# Mutating a minibinder against an SCP2 domain-containing protein

The target is an SCP2 domain-containing protein from Bacillales.

Target sequence: MINVSVEATLVELAQKIKANPKPIRGFFAVYHFVLGGEENGTYEIKFGNDEATYRLGITEQAGCTLELSGENFIKLVQGTLNPAAALVTGKLKIKGDMGLSLKLQTLLYSYQTSSLRAGNE

Starting binder: MESEEEEEEREIEEKIETIKVLIEYIRELKKYGPEEIADNVAEDPEEAEELVRMFEKMLDEHLEILEKELIKLRKELKRMRRRRRQ

This is the structural model for those sequences.
Amino acid sequence: MINVSVEATLVELAQKIKANPKPIRGFFAVYHFVLGGEENGTYEIKFGNDEATYRLGITEQAGCTLELSGENFIKLVQGTLNPAAALVTGKLKIKGDMGLSLKLQTLLYSYQTSSLRAGNE
Amino acid sequence: MESEEEEEEREIEEKIETIKVLIEYIRELKKYGPEEIADNVAEDPEEAEELVRMFEKMLDEHLEILEKELIKLRKELKRMRRRRRQ
């Protein structure tokens, strides 16, 4: 079951952010990730107060909604999914503020480089 | 409500609009995003320099993919509109 992988990915991201909140300092935003496939459901991720929190289910309106499979969500967070290619092929759909979608990419990139990507792509 | 061709045309129009907006945002991000990345890792100048380089390369790659798709979709839309008018 991939559900553990989605939750594990979110736990790891939240821990990285807590350990180094600098990339999200002063950033307040709500994202919805509408996941399909075996891990269907909507995750709400909130950035604010130098942390990111997440939950399954919606409590408020999001500035940006991303629709993709659970597998591709894991790849997106881990930096192994090319978002432009995914958008072109229909594997990713983006609704709302496109600036927030790009800000998400920037902050995820800031957390991937020293331990997970070791230089060359 | 509409034919399959009309729905397909609308879907292409929406994808074109989304891609146009993303291209504009990426061009804007290229102007200030590198400095934001560098500030995020300022305590390690070598890491900051590497991250900025990789970030700029990533943005250029994203633009290339999106710009090519935009051209392709615009051609497809023009062909579909011609068929509907005939």

Every structure and outcome here is a computational prediction, and nothing has been measured in an assay.

## 1. Met58Ile

Met58Ile is a predicted loss against the starting binder, our first parent. Met58, in the binder's second helix, rests against target Tyr109, and with isoleucine the model finds no reliable binding arrangement. Both are hydrophobic, so shape may be the issue: methionine is long and flexible, while isoleucine branches near the backbone.

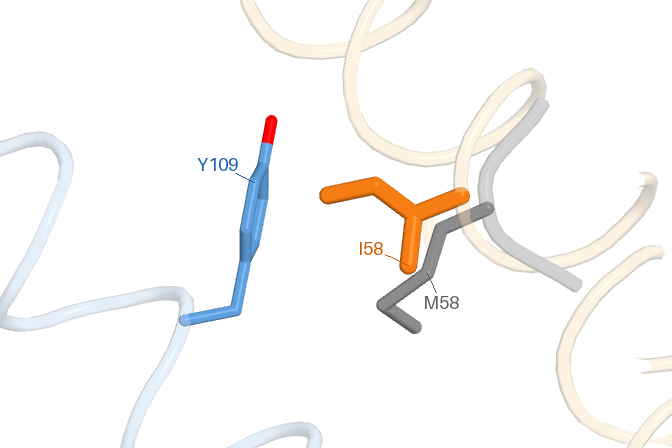
Met58Ile beside target Tyr109, with the old side chain in gray, the new one in orange and the target in blue. In every panel, a dashed line is a polar contact in that particular model; the text counts only contacts that most of the models share.

## 2. Val21Phe and Glu61Lys

Val21Phe with Glu61Lys is expected to hurt. In the parent, Val21 on the first helix touches target Met98, while Glu61 has no lasting contact with the target. The variant's placement is uncertain. A phenyl ring may crowd the Met98 area, but its effect cannot be separated from the charge reversal at 61.

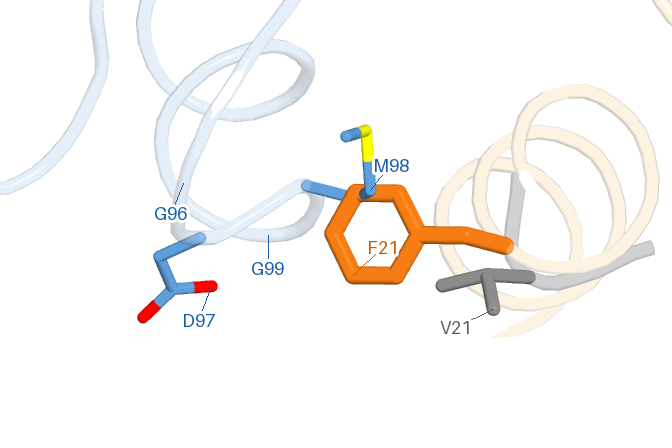
Val21Phe overlaid on the parent's pose, near target Gly96 to Gly99.

## 3. Ile19Arg

Ile19Arg gives a predicted loss, and the binder no longer docks convincingly. Ile19 makes no steady contact with the target, so the contacts do not explain this. It might support the binder's own fold, a job that a charged arginine would do poorly.

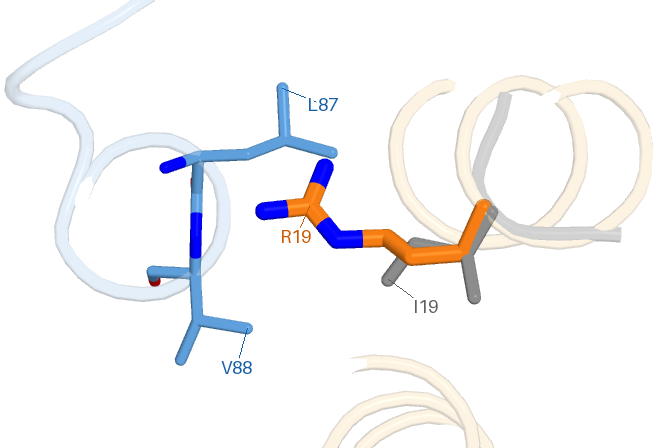
Ile19Arg overlaid on the parent's pose, with target Leu87 and Val88.

## 4. Ile26His

Ile26His brings a predicted gain and becomes the parent. Histidine lies against target Leu102, as isoleucine did. Elsewhere, binder Phe55 gains a backbone hydrogen bond to target Tyr109 and binder Ile65 reaches target Val88, while the salt bridge from binder Glu36 to target Lys103 disappears. The flat ring may let the helices settle a little differently.

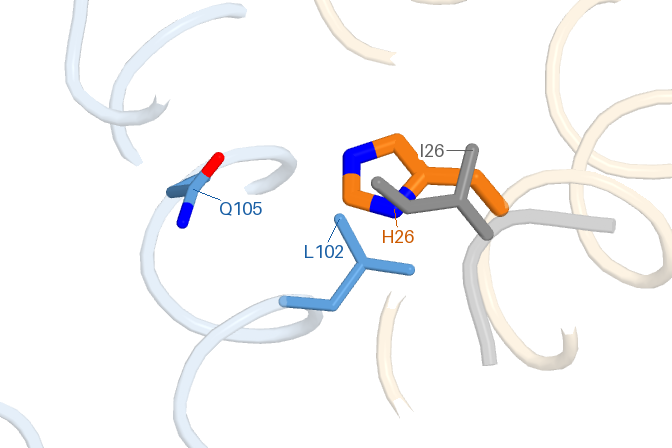
Ile26His with target Leu102 and Gln105.

## 5. Tyr25Glu

For Tyr25Glu, the prediction is a large loss. Tyr25 covers target Met98 and Gly99, and without it the model cannot place the binder with confidence. Glutamate offers less nonpolar surface and puts a negative charge near target Asp97, which may be more than this parent can absorb.

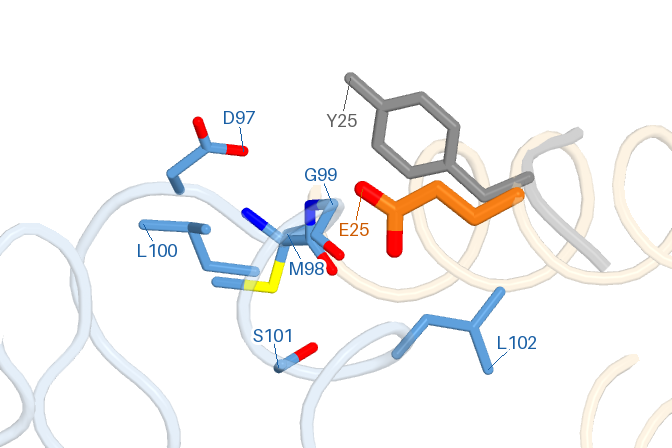
Tyr25Glu overlaid on the parent's pose, beside target Asp97 to Leu102.

## 6. Leu29Phe and Asn40Gln

Together, Leu29Phe and Asn40Gln are expected to help greatly, and both are carried forward. Phe29 meets the same target residues as leucine, Leu102 and Thr106, with a broader surface. Asn40 had a backbone hydrogen bond with target Asn20 and touched Lys22 and Pro23; the longer Gln40 lies along Lys22 and hydrogen bonds to its backbone.

Binder Lys15, Val41 and Met54 also pick up contacts with target Val88, Lys22 and Thr113, respectively, although the Phe55 backbone bond goes. Either mutation, or both, could be responsible for the gain.

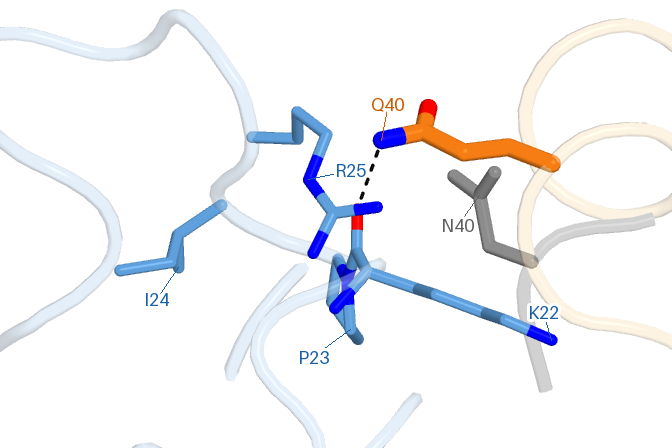
Asn40Gln next to target Lys22, Pro23, Ile24 and Arg25.

## 7. Glu11Asp, Tyr25Glu and Met54Lys

Combining Glu11Asp, Tyr25Glu and Met54Lys yields a predicted gain, so all three enter the parent. Position 11 stays clear of the target. Glu25 keeps tyrosine's contacts with target Met98 and Gly99, despite the like charge of nearby Asp97. Lys54 stays against target Tyr109, presumably through its hydrocarbon stem, but gives up methionine's contact with Thr113.

These contacts offer no obvious reason for a gain. Tyr25Glu alone was very costly in variant 5, so its effect seems to depend on context, perhaps on the support added by Phe29 and Gln40.

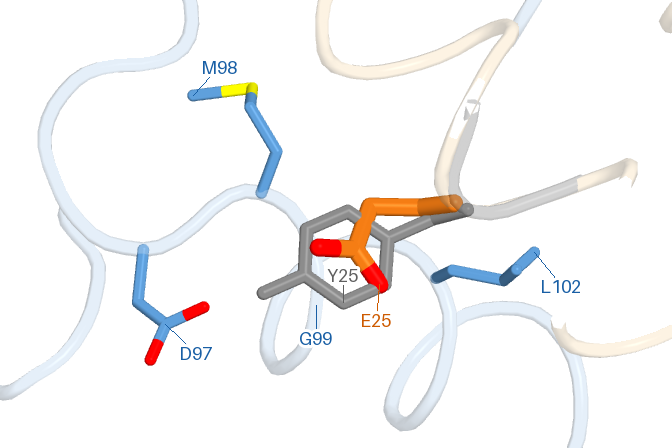
Tyr25Glu with target Asp97, Met98, Gly99 and Leu102.

## 8. Leu51Arg

Leu51Arg is expected to hurt badly. Leu51 only grazes target Thr113 and Ser115. In the variant the binder shifts, and arginine hydrogen bonds to the backbone of target Ile94 and Gly96 while touching Met98. Binder Thr18 and Glu25 lose Met98, and Gln40 loses its bond to target Lys22. The new hydrogen bonds apparently do not repay what the move costs.

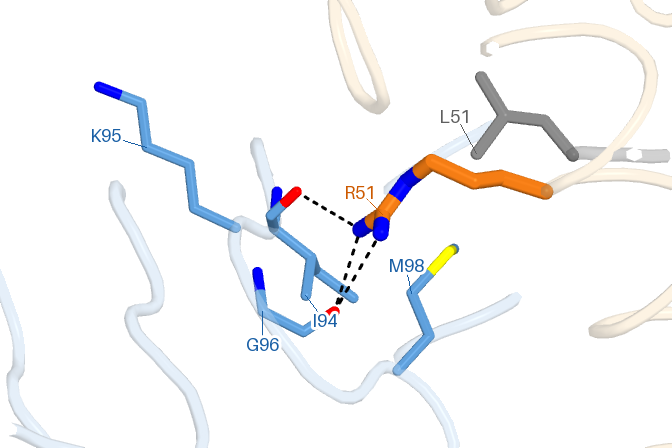
Leu51Arg with the old binder overlaid on the new pose, near target Ile94, Lys95, Gly96 and Met98.

## 9. Val21Glu, Glu25Asp and Glu61Ile

A large predicted loss follows from Val21Glu, Glu25Asp and Glu61Ile, with no dependable docking. Binder positions 21 and 25 both touched target Met98, whereas 61 had no steady partner. Adding an acid near target Asp97 while shortening another plausibly suits this patch poorly, though no mutation is isolated.

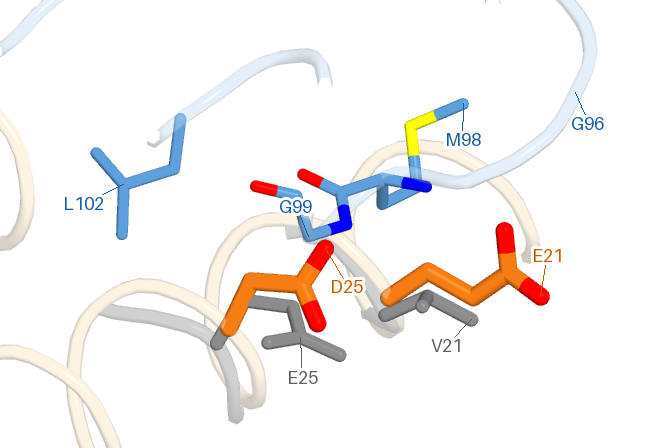
Glu25Asp and Val21Glu overlaid on the parent's pose, with target Gly96, Met98, Gly99 and Leu102.

## 10. Leu22Gln, Gln40Lys and Leu66Met

Leu22Gln, Gln40Lys and Leu66Met add up to a predicted loss, and the binder sits differently. Binder position 22 trades hydrophobic contact with target Met98 for hydrogen bonds with Gly79, Asn82 and Gln105. Lys40 leaves target Lys22 for Gly90 and Lys93, pairing backbone to backbone with Ile94. Position 66 leaves target Ala84 and only brushes Gln105. These contacts belong to another arrangement, so they say little about each mutation at the original site.

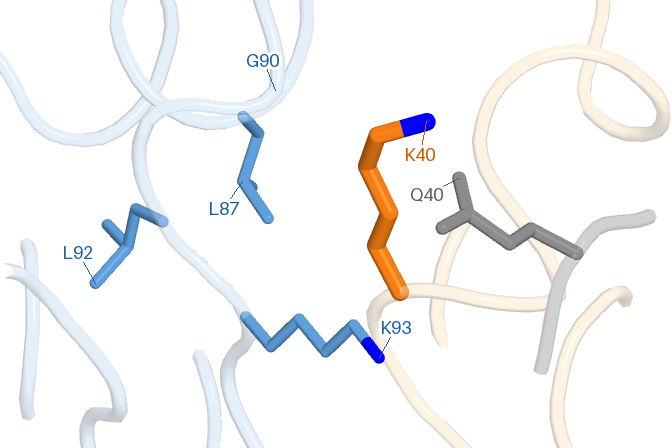
Gln40Lys with the old binder overlaid on the new pose, near target Leu87, Gly90, Leu92 and Lys93.

## 11. Gln40Gly

On its own, Gln40Gly is a large predicted loss. Glycine has no side chain to bond to the backbone of target Lys22 and hardly reaches that residue. Binder Val41 also loses Lys22, and Phe55 loses target Ser110; a new contact from binder Leu59 to target Leu102 does not compensate. Gln40 appears to anchor this end of the interface, though glycine may also loosen the helix.

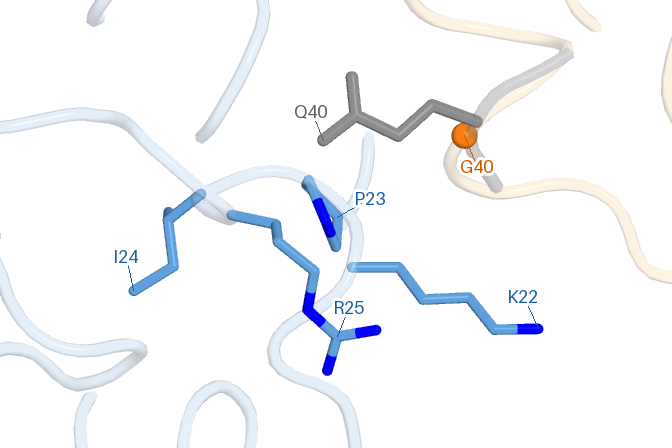
Gln40Gly beside target Lys22 to Arg25.

## 12. Ile65Lys

Ile65Lys is expected to hurt considerably. Ile65 nestles against target Ala84, Ala85 and Val88, and the lysine variant has no well-defined position on the target. Those nonpolar side chains offer a charge no partner, which probably explains the result.

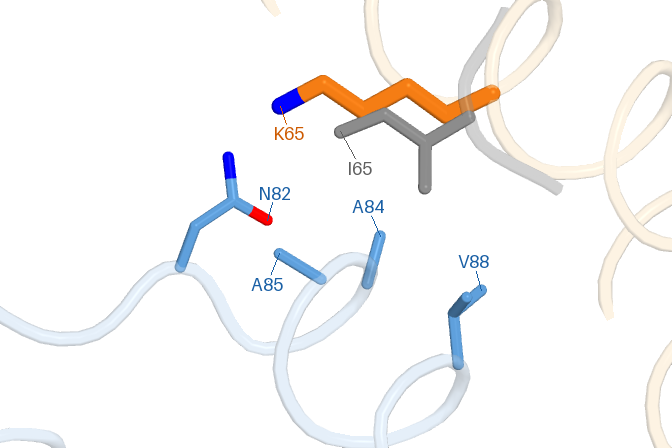
Ile65Lys overlaid on the parent's pose, with target Asn82, Ala84, Ala85 and Val88.

## 13. Gln40Arg and Phe55Thr

The pair Gln40Arg and Phe55Thr comes out as a predicted loss. Arg40 preserves glutamine's contact and backbone hydrogen bond with target Lys22. Phe55, however, spanned target Thr106, Tyr109 and Ser110, and threonine only skims Tyr109. The missing ring is the likelier cause, although arginine's charge beside a lysine could contribute.

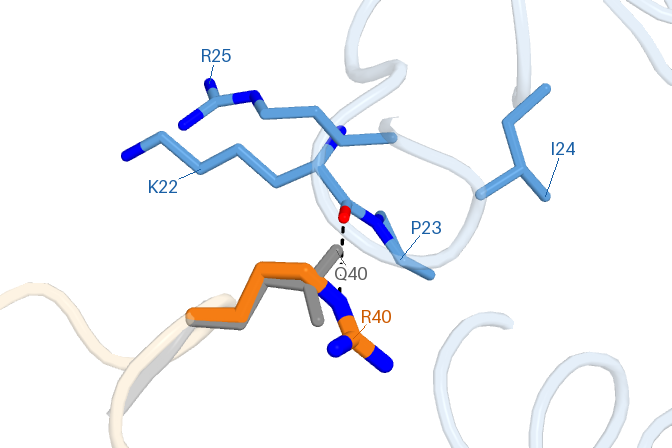
Gln40Arg beside target Lys22 to Arg25.

## 14. Val41Asp, Leu51Val and Lys54Ile

With Val41Asp, Leu51Val and Lys54Ile, the predicted loss is large and the docking unreliable. In the parent, Val41 touches target Lys22 and Pro23, Leu51 grazes Thr113 and Ser115, and Lys54 leans on Tyr109. Aspartate removes a nonpolar surface, and the other two mutations put β-branched residues into a helix. Any of these could matter.

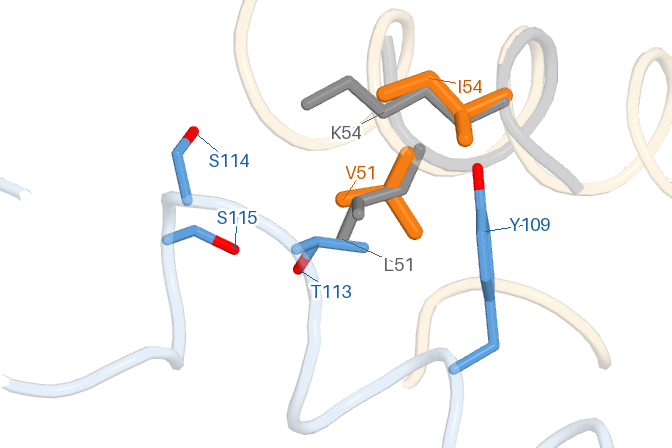
Lys54Ile and Leu51Val overlaid on the parent's pose, with target Tyr109, Thr113, Ser114 and Ser115.

## 15. His62Phe

His62Phe produces a large predicted loss, leaving the binder's placement in doubt. His62 sits against target Pro83 and Ala84 and hydrogen bonds to Gln105. Phenylalanine keeps a ring but is bulkier and cannot make that bond, suggesting that this site needs a compact polar ring.

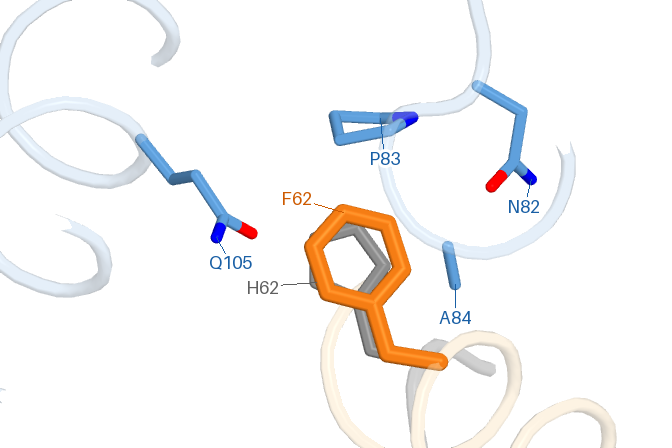
His62Phe with target Asn82, Pro83, Ala84 and Gln105.

## 16. Glu25Arg, Ile37Val and Ile65Leu

Glu25Arg, Ile37Val and Ile65Leu are together expected to hurt a great deal. Arg25 removes the like-charge pairing with target Asp97 but loses Met98, keeping only Gly99. Val37 retains a faint contact with target Ser110 and drops the one with Thr106. Leu65 holds target Ala84 and Ala85 but misses Val88, and binder Phe55 loses Ser110. Thinner packing in several places may outweigh any electrostatic benefit.

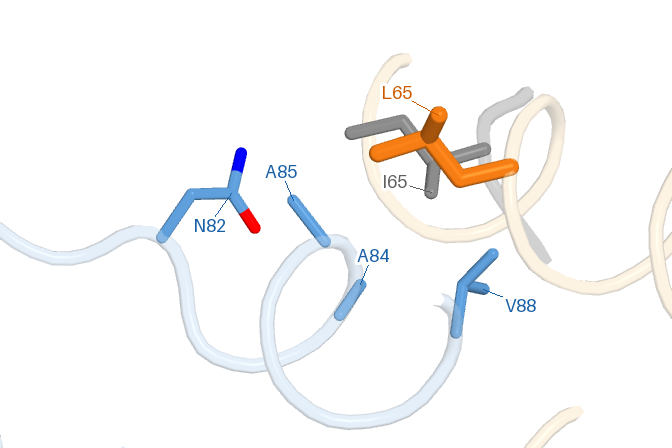
Ile65Leu with target Asn82, Ala84, Ala85 and Val88.

## 17. Val21Gly

Val21Gly is a predicted gain and is carried forward. Valine pressed on target Met98, while glycine scarcely reaches it, so added contact is not the explanation. Less bulk may let neighboring binder residues settle around Met98. That would fit the losses with phenylalanine and glutamate here, though both came with other mutations.

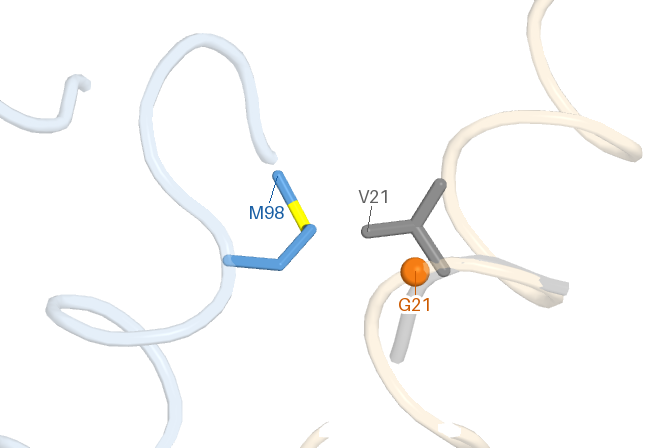
Val21Gly next to target Met98.

## 18. Thr18Ser, Val41Phe and Leu66Phe

The outcome for Thr18Ser, Val41Phe and Leu66Phe is a large predicted loss, with the binder in a different orientation. Ser18 loses threonine's contacts with target Leu87 and Met98. Position 41 moves from target Lys22 and Pro23 to Phe27 and Lys103, and Phe66 adds target Leu87 and Val88 to its Ala84 contact. The larger rings find partners, but seemingly at the expense of the parent's overall fit.

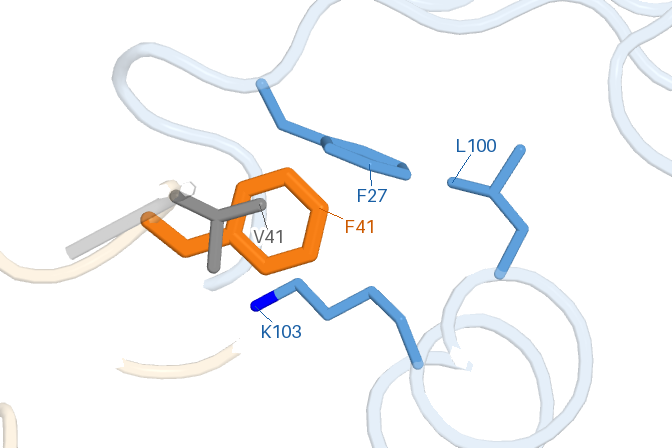
Val41Phe with the old binder overlaid on the new pose, near target Phe27, Leu100 and Lys103.

## The best design and what the target favors

Variant 17 is the best overall, a large predicted gain over the start with a confidently modelled interface. It carries Glu11Asp, Val21Gly, Tyr25Glu, Ile26His, Leu29Phe, Asn40Gln and Met54Lys.

Final binder: MESEEEEEERDIEEKIETIKGLIEEHREFKKYGPEEIADQVAEDPEEAEELVRKFEKMLDEHLEILEKELIKLRKELKRMRRRRRQ

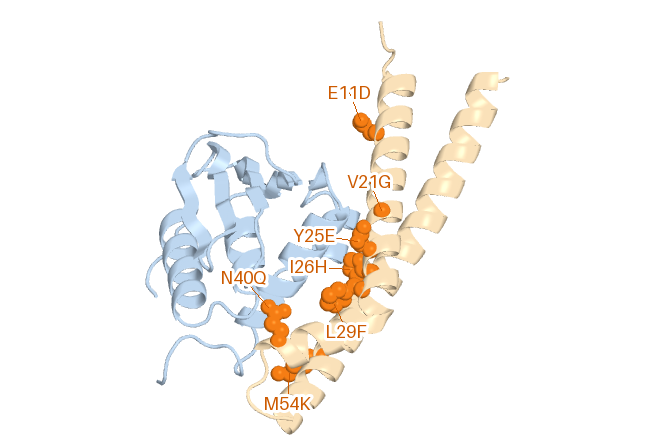
The whole final complex, with the target in pale blue, the binder in pale orange and side chains that differ from the start as orange spheres.

On the binder's first helix, the predictions favor covering target Met98 with Thr18, Leu22 and the stem of Glu25, with minimal bulk at 21. Rings at 26 and 29 suit target Leu102. Position 40 favors a side chain able to bond to the backbone of target Lys22, as glutamine does, supported by Val41 and a salt bridge from binder Glu43.

On the second helix, they favor Phe55 and flexible Met58, alongside Lys54, around target Tyr109. Position 62 favors histidine, which bonds to target Gln105, and 65 favors a hydrophobic side chain that spans target Ala84, Ala85 and Val88, as isoleucine does.

The predictions argue against a charge at 65, arginine at 19 or 51, isoleucine at 58, phenylalanine at 62 and glycine at 40. They also discourage trading this arrangement for new contacts elsewhere, since each variant that visibly moved the binder to another pose was a predicted loss.